Mutating a nanobody against a UPF0235 protein

The target was the Sphingomonadales UPF0235 protein EOP61_35650: MTAWSIVPDGITLAVRASPKAGRDWLTVKLTAAPSDGAANHALVRLLARSLGVAKRDVTLASGATSRLKRLHISGDPATLAAALTRITEGKA

The binder began as this nanobody: QVQLVETGGGLVQPGGSLKLSCAASGSYDRIVASGWYRQAPGKQRELVATMNSLGNTYSEDSVKGRFTISRDNAKNTVYLQMNSLKPEDTAVYYCNAIIRGSGLEEYWGQGTQVTVSS

The two are predicted to dock like this:
């Protein structure tokens, strides 16, 4: 089971914004942010840069005030899935 | 656990060039993305150029053709070659990296001042 699923216009990605990793989640550790909005903006920026997509292609689908978030990433699903595999591959 | 150290900033005349360096040190699995941001006085910090481990690069429109991001993997160092510098490029330049450890985490350097002035 992986943290992402293919959808018609891209992928959906399950993210845990905390210091602890979940089995079905990609863990992202954010610097302490002054608000949930700033934390969410930082998360979107981080993922866009990691995947090589524009910020506008990364949107928060759920979990705006939660550590457990889901994002939609617009783009070619196969390309995005390969990028995510490269980012998570070989994880210790 | 991870430190980013910038060098190469300074004072330069309009039309001149500078090359910024950012070396990563410490314990980590891999660098997923590296980039440069800048912040001019009274302005918000903005992305200048970024490069990820997949080979994707991006540069802000105002610096395209003038600034080039590159990487030396053997030295864990990322560079920003800055050519045809303008007074509008005056800012503190920050190195940034997204690094994989127990999760993805963003790290920032201390910043290096670039001043373009006659």
């Amino acid at each position: 089971m992986t943290a992402w699923s293919i959808v018609p216009d891209g992928i959906t990605l399950a993210v845990r914004a905390s210091p602890k990793a979940g089995r079905d989640w990609l863990t992202v550790k954010l610097t302490a942010a002054p608000s949930d909005g700033a934390a969410n903006h930082a998360l979107v920026r981080l993922l866009a840069r990691s995947l090589g997509v524009a910020k506008r292609d990364v949107t928060l689908a759920s979990g705006a005030t939660s550590r457990l978030k889901r994002l939609h990433i617009s783009g070619d699903p196969a390309t995005l899935a390969a990028a995510l595999t490269r980012i998570t591959e070989g994880k210790a | 656990q991870v430190q980013l150290v910038e060098t190469g900033g300074g004072l330069v005349q309009p039309g001149g060039s500078l090359k910024l360096s950012c070396a990563a040190s410490g314990s980590y699995d891999r660098i997923v993305a590296s980039g440069w941001y800048r912040q001019a006085p009274g302005k918000q910090r903005e992305l200048v150029a970024t490069m990820n481990s997949l080979g994707n690069t991006y540069s802000e429109d105002s610096v395209k053709g003038r600034f080039t991001i590159s990487r030396d993997n053997a030295k864990n160092t990322v560079y920003l070659q800055m050519n045809s510098l303008k007074p509008e490029d005056t800012a503190v330049y920050y190195c940034n990296a997204i690094i994989r450890g127990s999760g993805l985490e963003e790290y920032w350097g201390q910043g290096t001042q670039v001043t373009v002035s006659s």

The site combined target helices, carrying L46, R49, S50, A83, R86 and I87, with loops that included P19 to A21, L26 to K29, G52 and K91. Numbering runs sequentially along each chain, not by an antibody scheme. All structures and binding effects described here were computed by a prediction model, and none was measured. Each step mutated the parent, meaning the best binder so far, and only improvements were kept.

The first step, S to T at position 34 in CDR1, left predicted binding about the same. Both small side chains only grazed target R49.

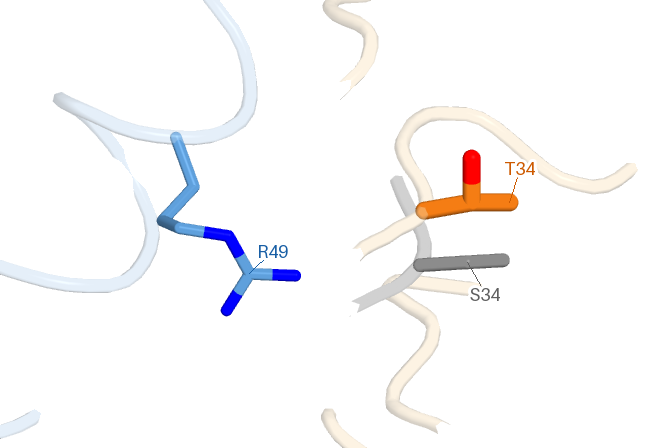
S to T at position 34 near target R49, with the old side chain gray, the new orange and the target blue. These views use one predicted model apiece and draw its polar contacts as dashes; the text follows the consensus of the predictions, so the two can differ.

S to F at position 34, with E to D at position 106 in CDR3, was expected to reduce affinity sharply. Binder E106 had formed salt bridges with target R45 and R49. A shorter acid or a bulky ring might disturb that region, but no reliable complex emerged to show which.

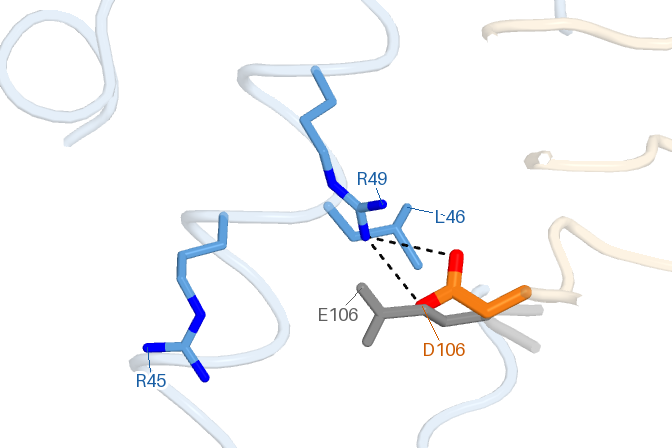
E to D at position 106, with target R45, L46 and R49.

L to E at position 54 in CDR2 and E to A at position 106 made a far poorer predicted binder, which could not be placed confidently. The pair put a charge where leucine had rested against target A83 and R86, and removed the acid paired with target R45 and R49.

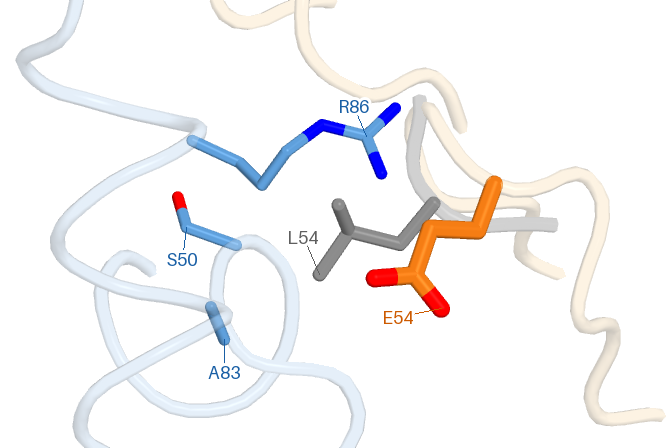
L to E at position 54, overlaid on the parent's pose, with target A83 and R86.

L to S at position 104 in CDR3 was predicted to diminish binding greatly. Leucine had nestled against target L26, L46 and I87 while its backbone hydrogen-bonded to target T27 and K29. Serine offered the same backbone but yielded no dependable pose, suggesting that the hydrophobic side chain anchored this pairing.

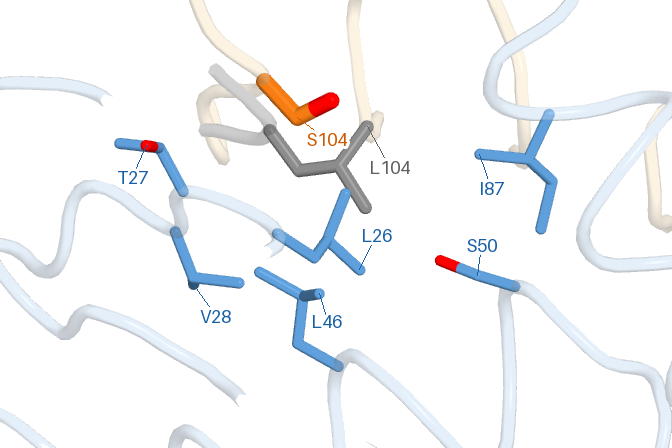
L to S at position 104, overlaid on the parent's pose, with target L26, L46 and I87.

S to N at position 53 in CDR2, with R to K at position 100 in CDR3, hardly altered expected affinity. Lysine lay against target T88, giving up arginine's hydrogen bonds to the target backbone from I87 to E89. New hydrogen bonds from the binder's N53 backbone and R30, to target R86 and I87 respectively, may have compensated.

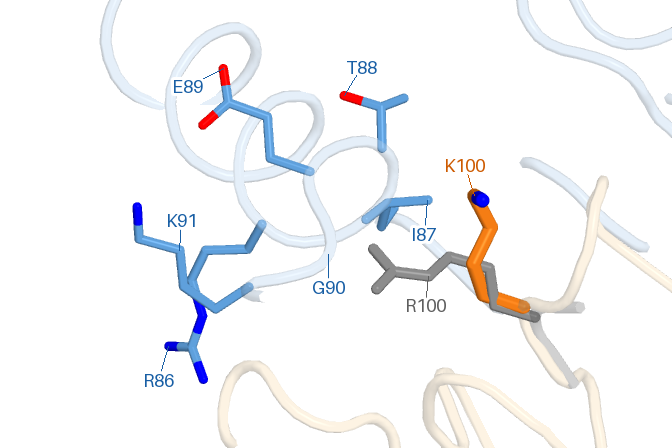
R to K at position 100, with target I87, T88 and E89.

With S to A at position 34 and I to V at position 98 in CDR3, the nanobody was predicted to bind much as before. Alanine stayed at the fringe of target R49. The shorter valine lost isoleucine's contact with that arginine but still reached target L46.

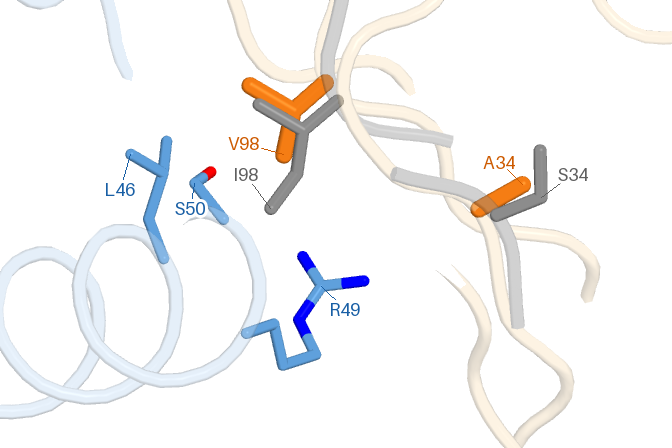
S to A at position 34 and I to V at position 98, with target L46 and R49.

S to K at position 34 and E to K at position 105 in CDR3 were expected to give a much weaker binder. No convincing complex was found. The original residues lay beside target R49 and K29 respectively, so either lysine might have met charge repulsion.

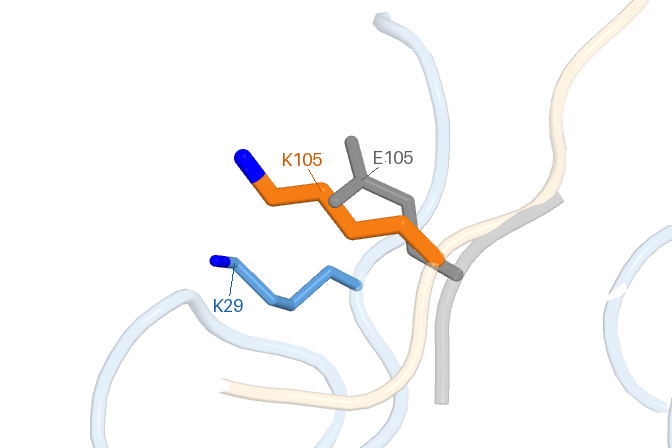
E to K at position 105, overlaid on the parent's pose, with target K29.

R to S at position 100 and S to Y at position 102, both in CDR3, were predicted to boost binding. Position 100 lost its hydrogen bonds to the target backbone, while position 102 traded a hydrogen bond with target K29 for packing against A21. Binder E106 gained a backbone pairing with target K29 but lost its salt bridge to R45. Covering the target loop with a ring plausibly helped, though neither mutation was tested alone. Both entered the parent.

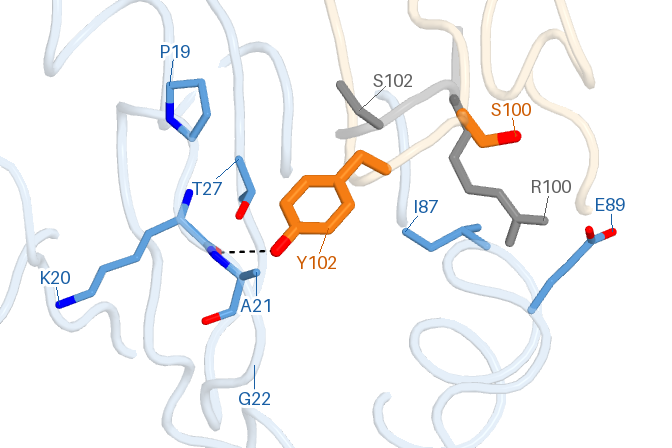
R to S at position 100 and S to Y at position 102, with target A21 and I87.

R to L at position 30 in CDR1, with L to F at position 104, produced a poorer predicted binder. Binder R30 had hydrogen-bonded to the backbone of target R86 and formed a salt bridge with E89, which leucine could not do. The phenylalanine kept the backbone pairing but lost target L46, lying against L26, I87 and T88.

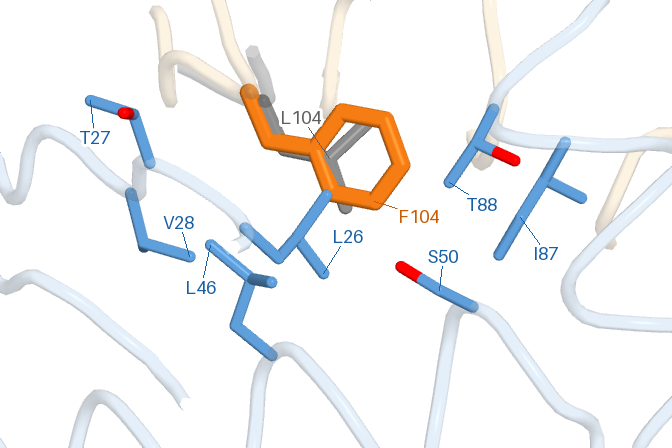
L to F at position 104, with target L26, L46, I87 and T88.

The variant with V to F at position 32 in CDR1 and S to K at position 34 was predicted to bind far worse. Valine had fitted against target S50 and I87, where a ring might be crowded, and lysine again risked repelling target R49. Without a trustworthy pose, the cause remained uncertain.

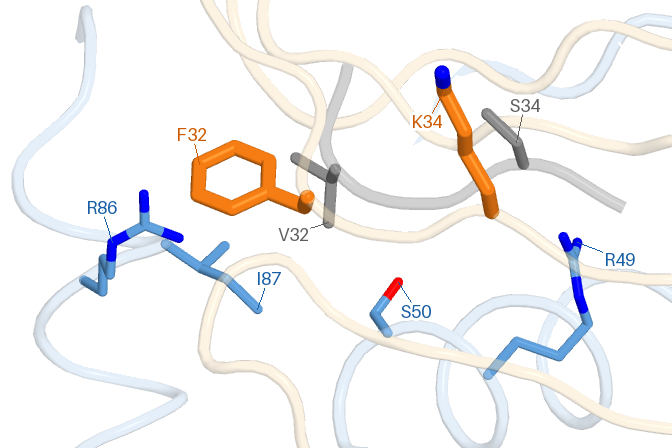
V to F at position 32 and S to K at position 34, with target R49, S50 and I87.

S to F at position 53 and S to M at position 100 were expected to enhance affinity. Both serines had scarcely reached the target. Phenylalanine now lay across target A83, R86 and I87, and methionine against I87 and K91. Together they probably buried more nonpolar surface around this helix, and both were carried forward.

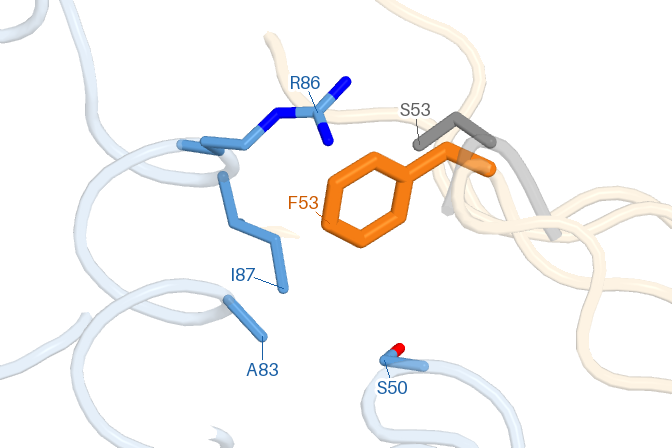
S to F at position 53, with target A83, R86 and I87.

T to P at position 50 and N to F at position 52, both in CDR2, were predicted to diminish binding severely. Threonine's hydrogen bond to target R49 disappeared, as did asparagine's to the backbone of target S50. The new ring met target R49 and G52, but binder F53 lost contact with target A83 and I87, suggesting a displaced loop.

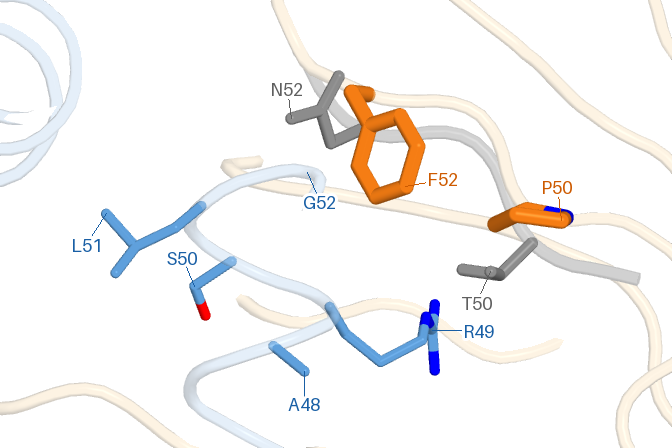
T to P at position 50 and N to F at position 52, with target R49, S50 and G52.

Y to K at position 102 and L to Q at position 104 made a much poorer predicted binder, with no credible pose. The pair removed the ring covering target P19 to A21 and put a polar amide where leucine had met target L26, V28, L46 and I87, echoing the earlier serine mutation.

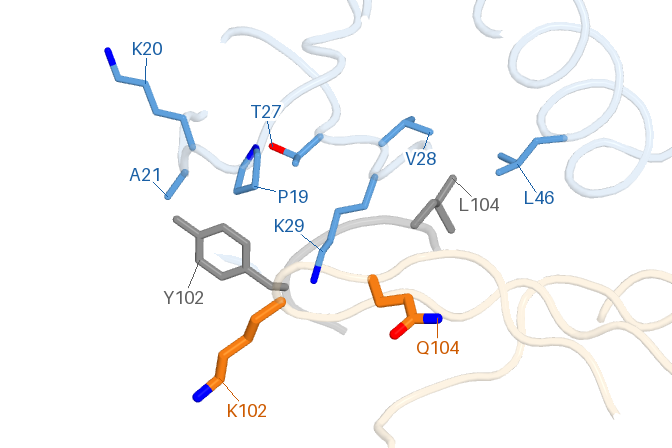
Y to K at position 102 and L to Q at position 104, overlaid on the parent's pose, with target P19, A21 and L46.

Y to F at position 102 was expected to give a stronger binder, and joined the parent. Removing the hydroxyl cost a hydrogen bond to the backbone of target A21, but the ring still covered P19, K20 and A21 and also reached T27. Packing apparently mattered more here than that bond.

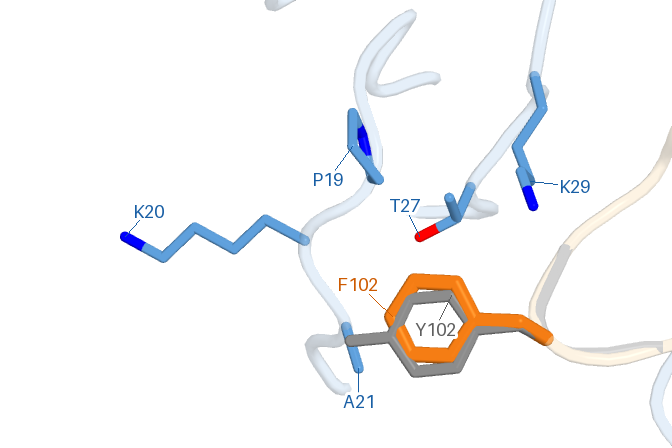
Y to F at position 102, with target P19, K20, A21 and T27.

D to S at position 29 in CDR1 had little effect on predicted binding. A salt bridge to target K91 was lost, so that pairing seemingly contributed little.

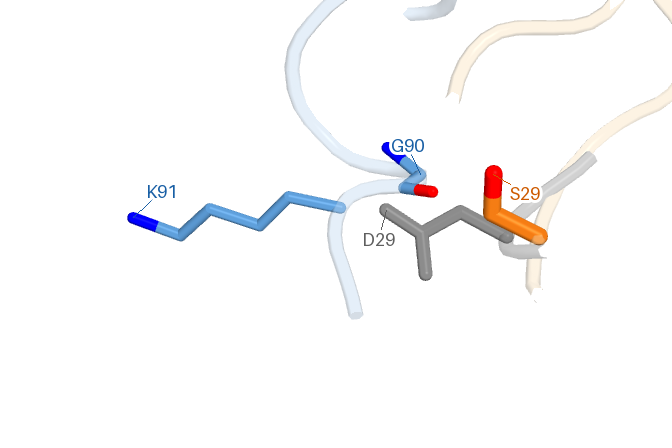
D to S at position 29, with target G90 and K91.

N to T at position 56 in CDR2 and G to A at position 103 in CDR3 left expected affinity level. Threonine kept the contact with target G52. Alanine added packing against target T27 and V28, perhaps offset by binder F102 and L104 losing target T27 and L26 respectively.

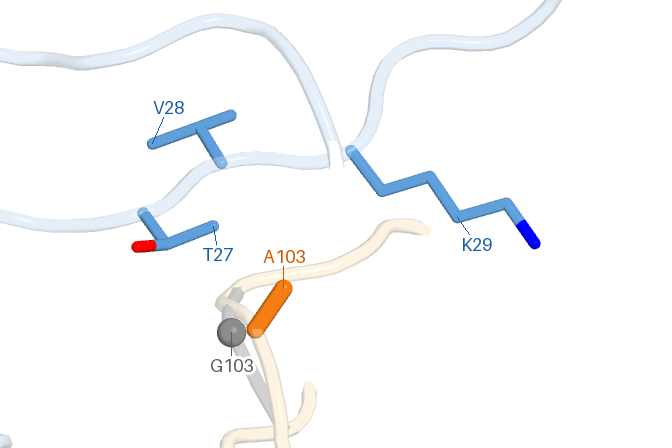
G to A at position 103, with target T27, V28 and K29.

After F to Y at position 53 and L to V at position 54, the nanobody was predicted to bind worse. Tyrosine retained target R86 but lost A83 and I87, while valine, like leucine, remained peripheral. Binder T50 and N52 also lost their hydrogen bonds. The hydroxyl may have suited the nonpolar patch poorly, although its effect was not isolated.

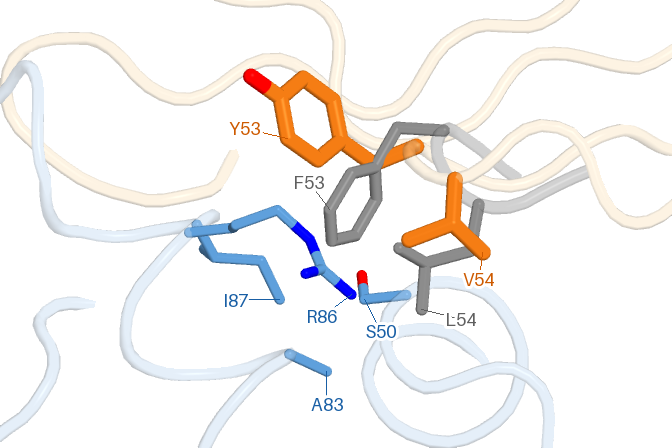
F to Y at position 53 and L to V at position 54, with target A83, R86 and I87.

N to I at position 56 made no appreciable difference to predicted binding. Isoleucine rested on target G52 as asparagine and threonine had, suggesting a contact indifferent to polarity.

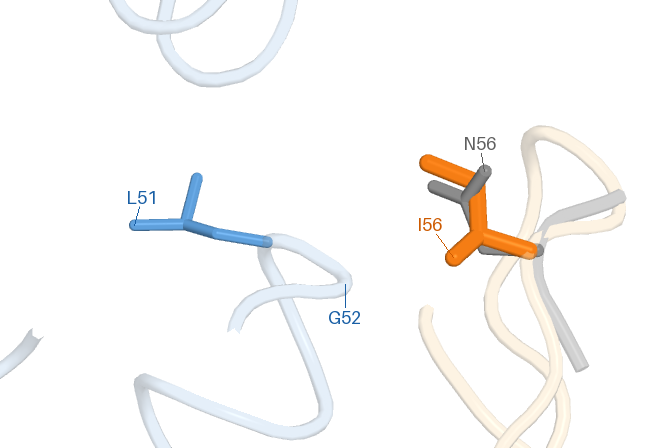
N to I at position 56, with target L51 and G52.

The best design carried F53, M100 and F102 and was predicted to bind far better than the starting nanobody: QVQLVETGGGLVQPGGSLKLSCAASGSYDRIVASGWYRQAPGKQRELVATMNFLGNTYSEDSVKGRFTISRDNAKNTVYLQMNSLKPEDTAVYYCNAIIMGFGLEEYWGQGTQVTVSS

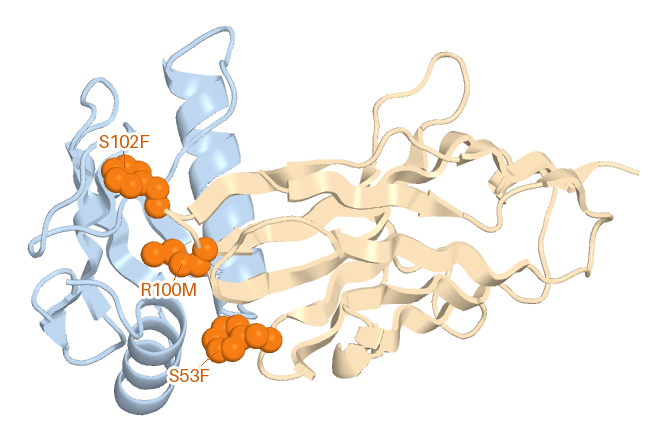
The final complex, with the target pale blue, the binder pale orange and the mutated side chains as orange spheres.

Against this target, the predictions favored hydrophobic packing supported by backbone hydrogen bonds. The clearest preferences in the binder were leucine at position 104, against target L26, V28, L46 and I87, and phenylalanine at position 102, over target P19 to A21. Binder F53 and M100 were favored as a pair around target I87. Target R49 was held by polar groups from binder Y37, T50, N96 and E106, with binder N52 bonding to the adjacent target backbone.

Binder positions 29 and 56 tolerated change, and position 34 accepted small residues. The predictions argued against polar residues at position 104. With less certainty, because the mutations came in pairs, they also disfavored bulk at binder positions 32, 34 and 52, proline at 50, lysine facing target R49 or K29, and replacing binder R30 or E106.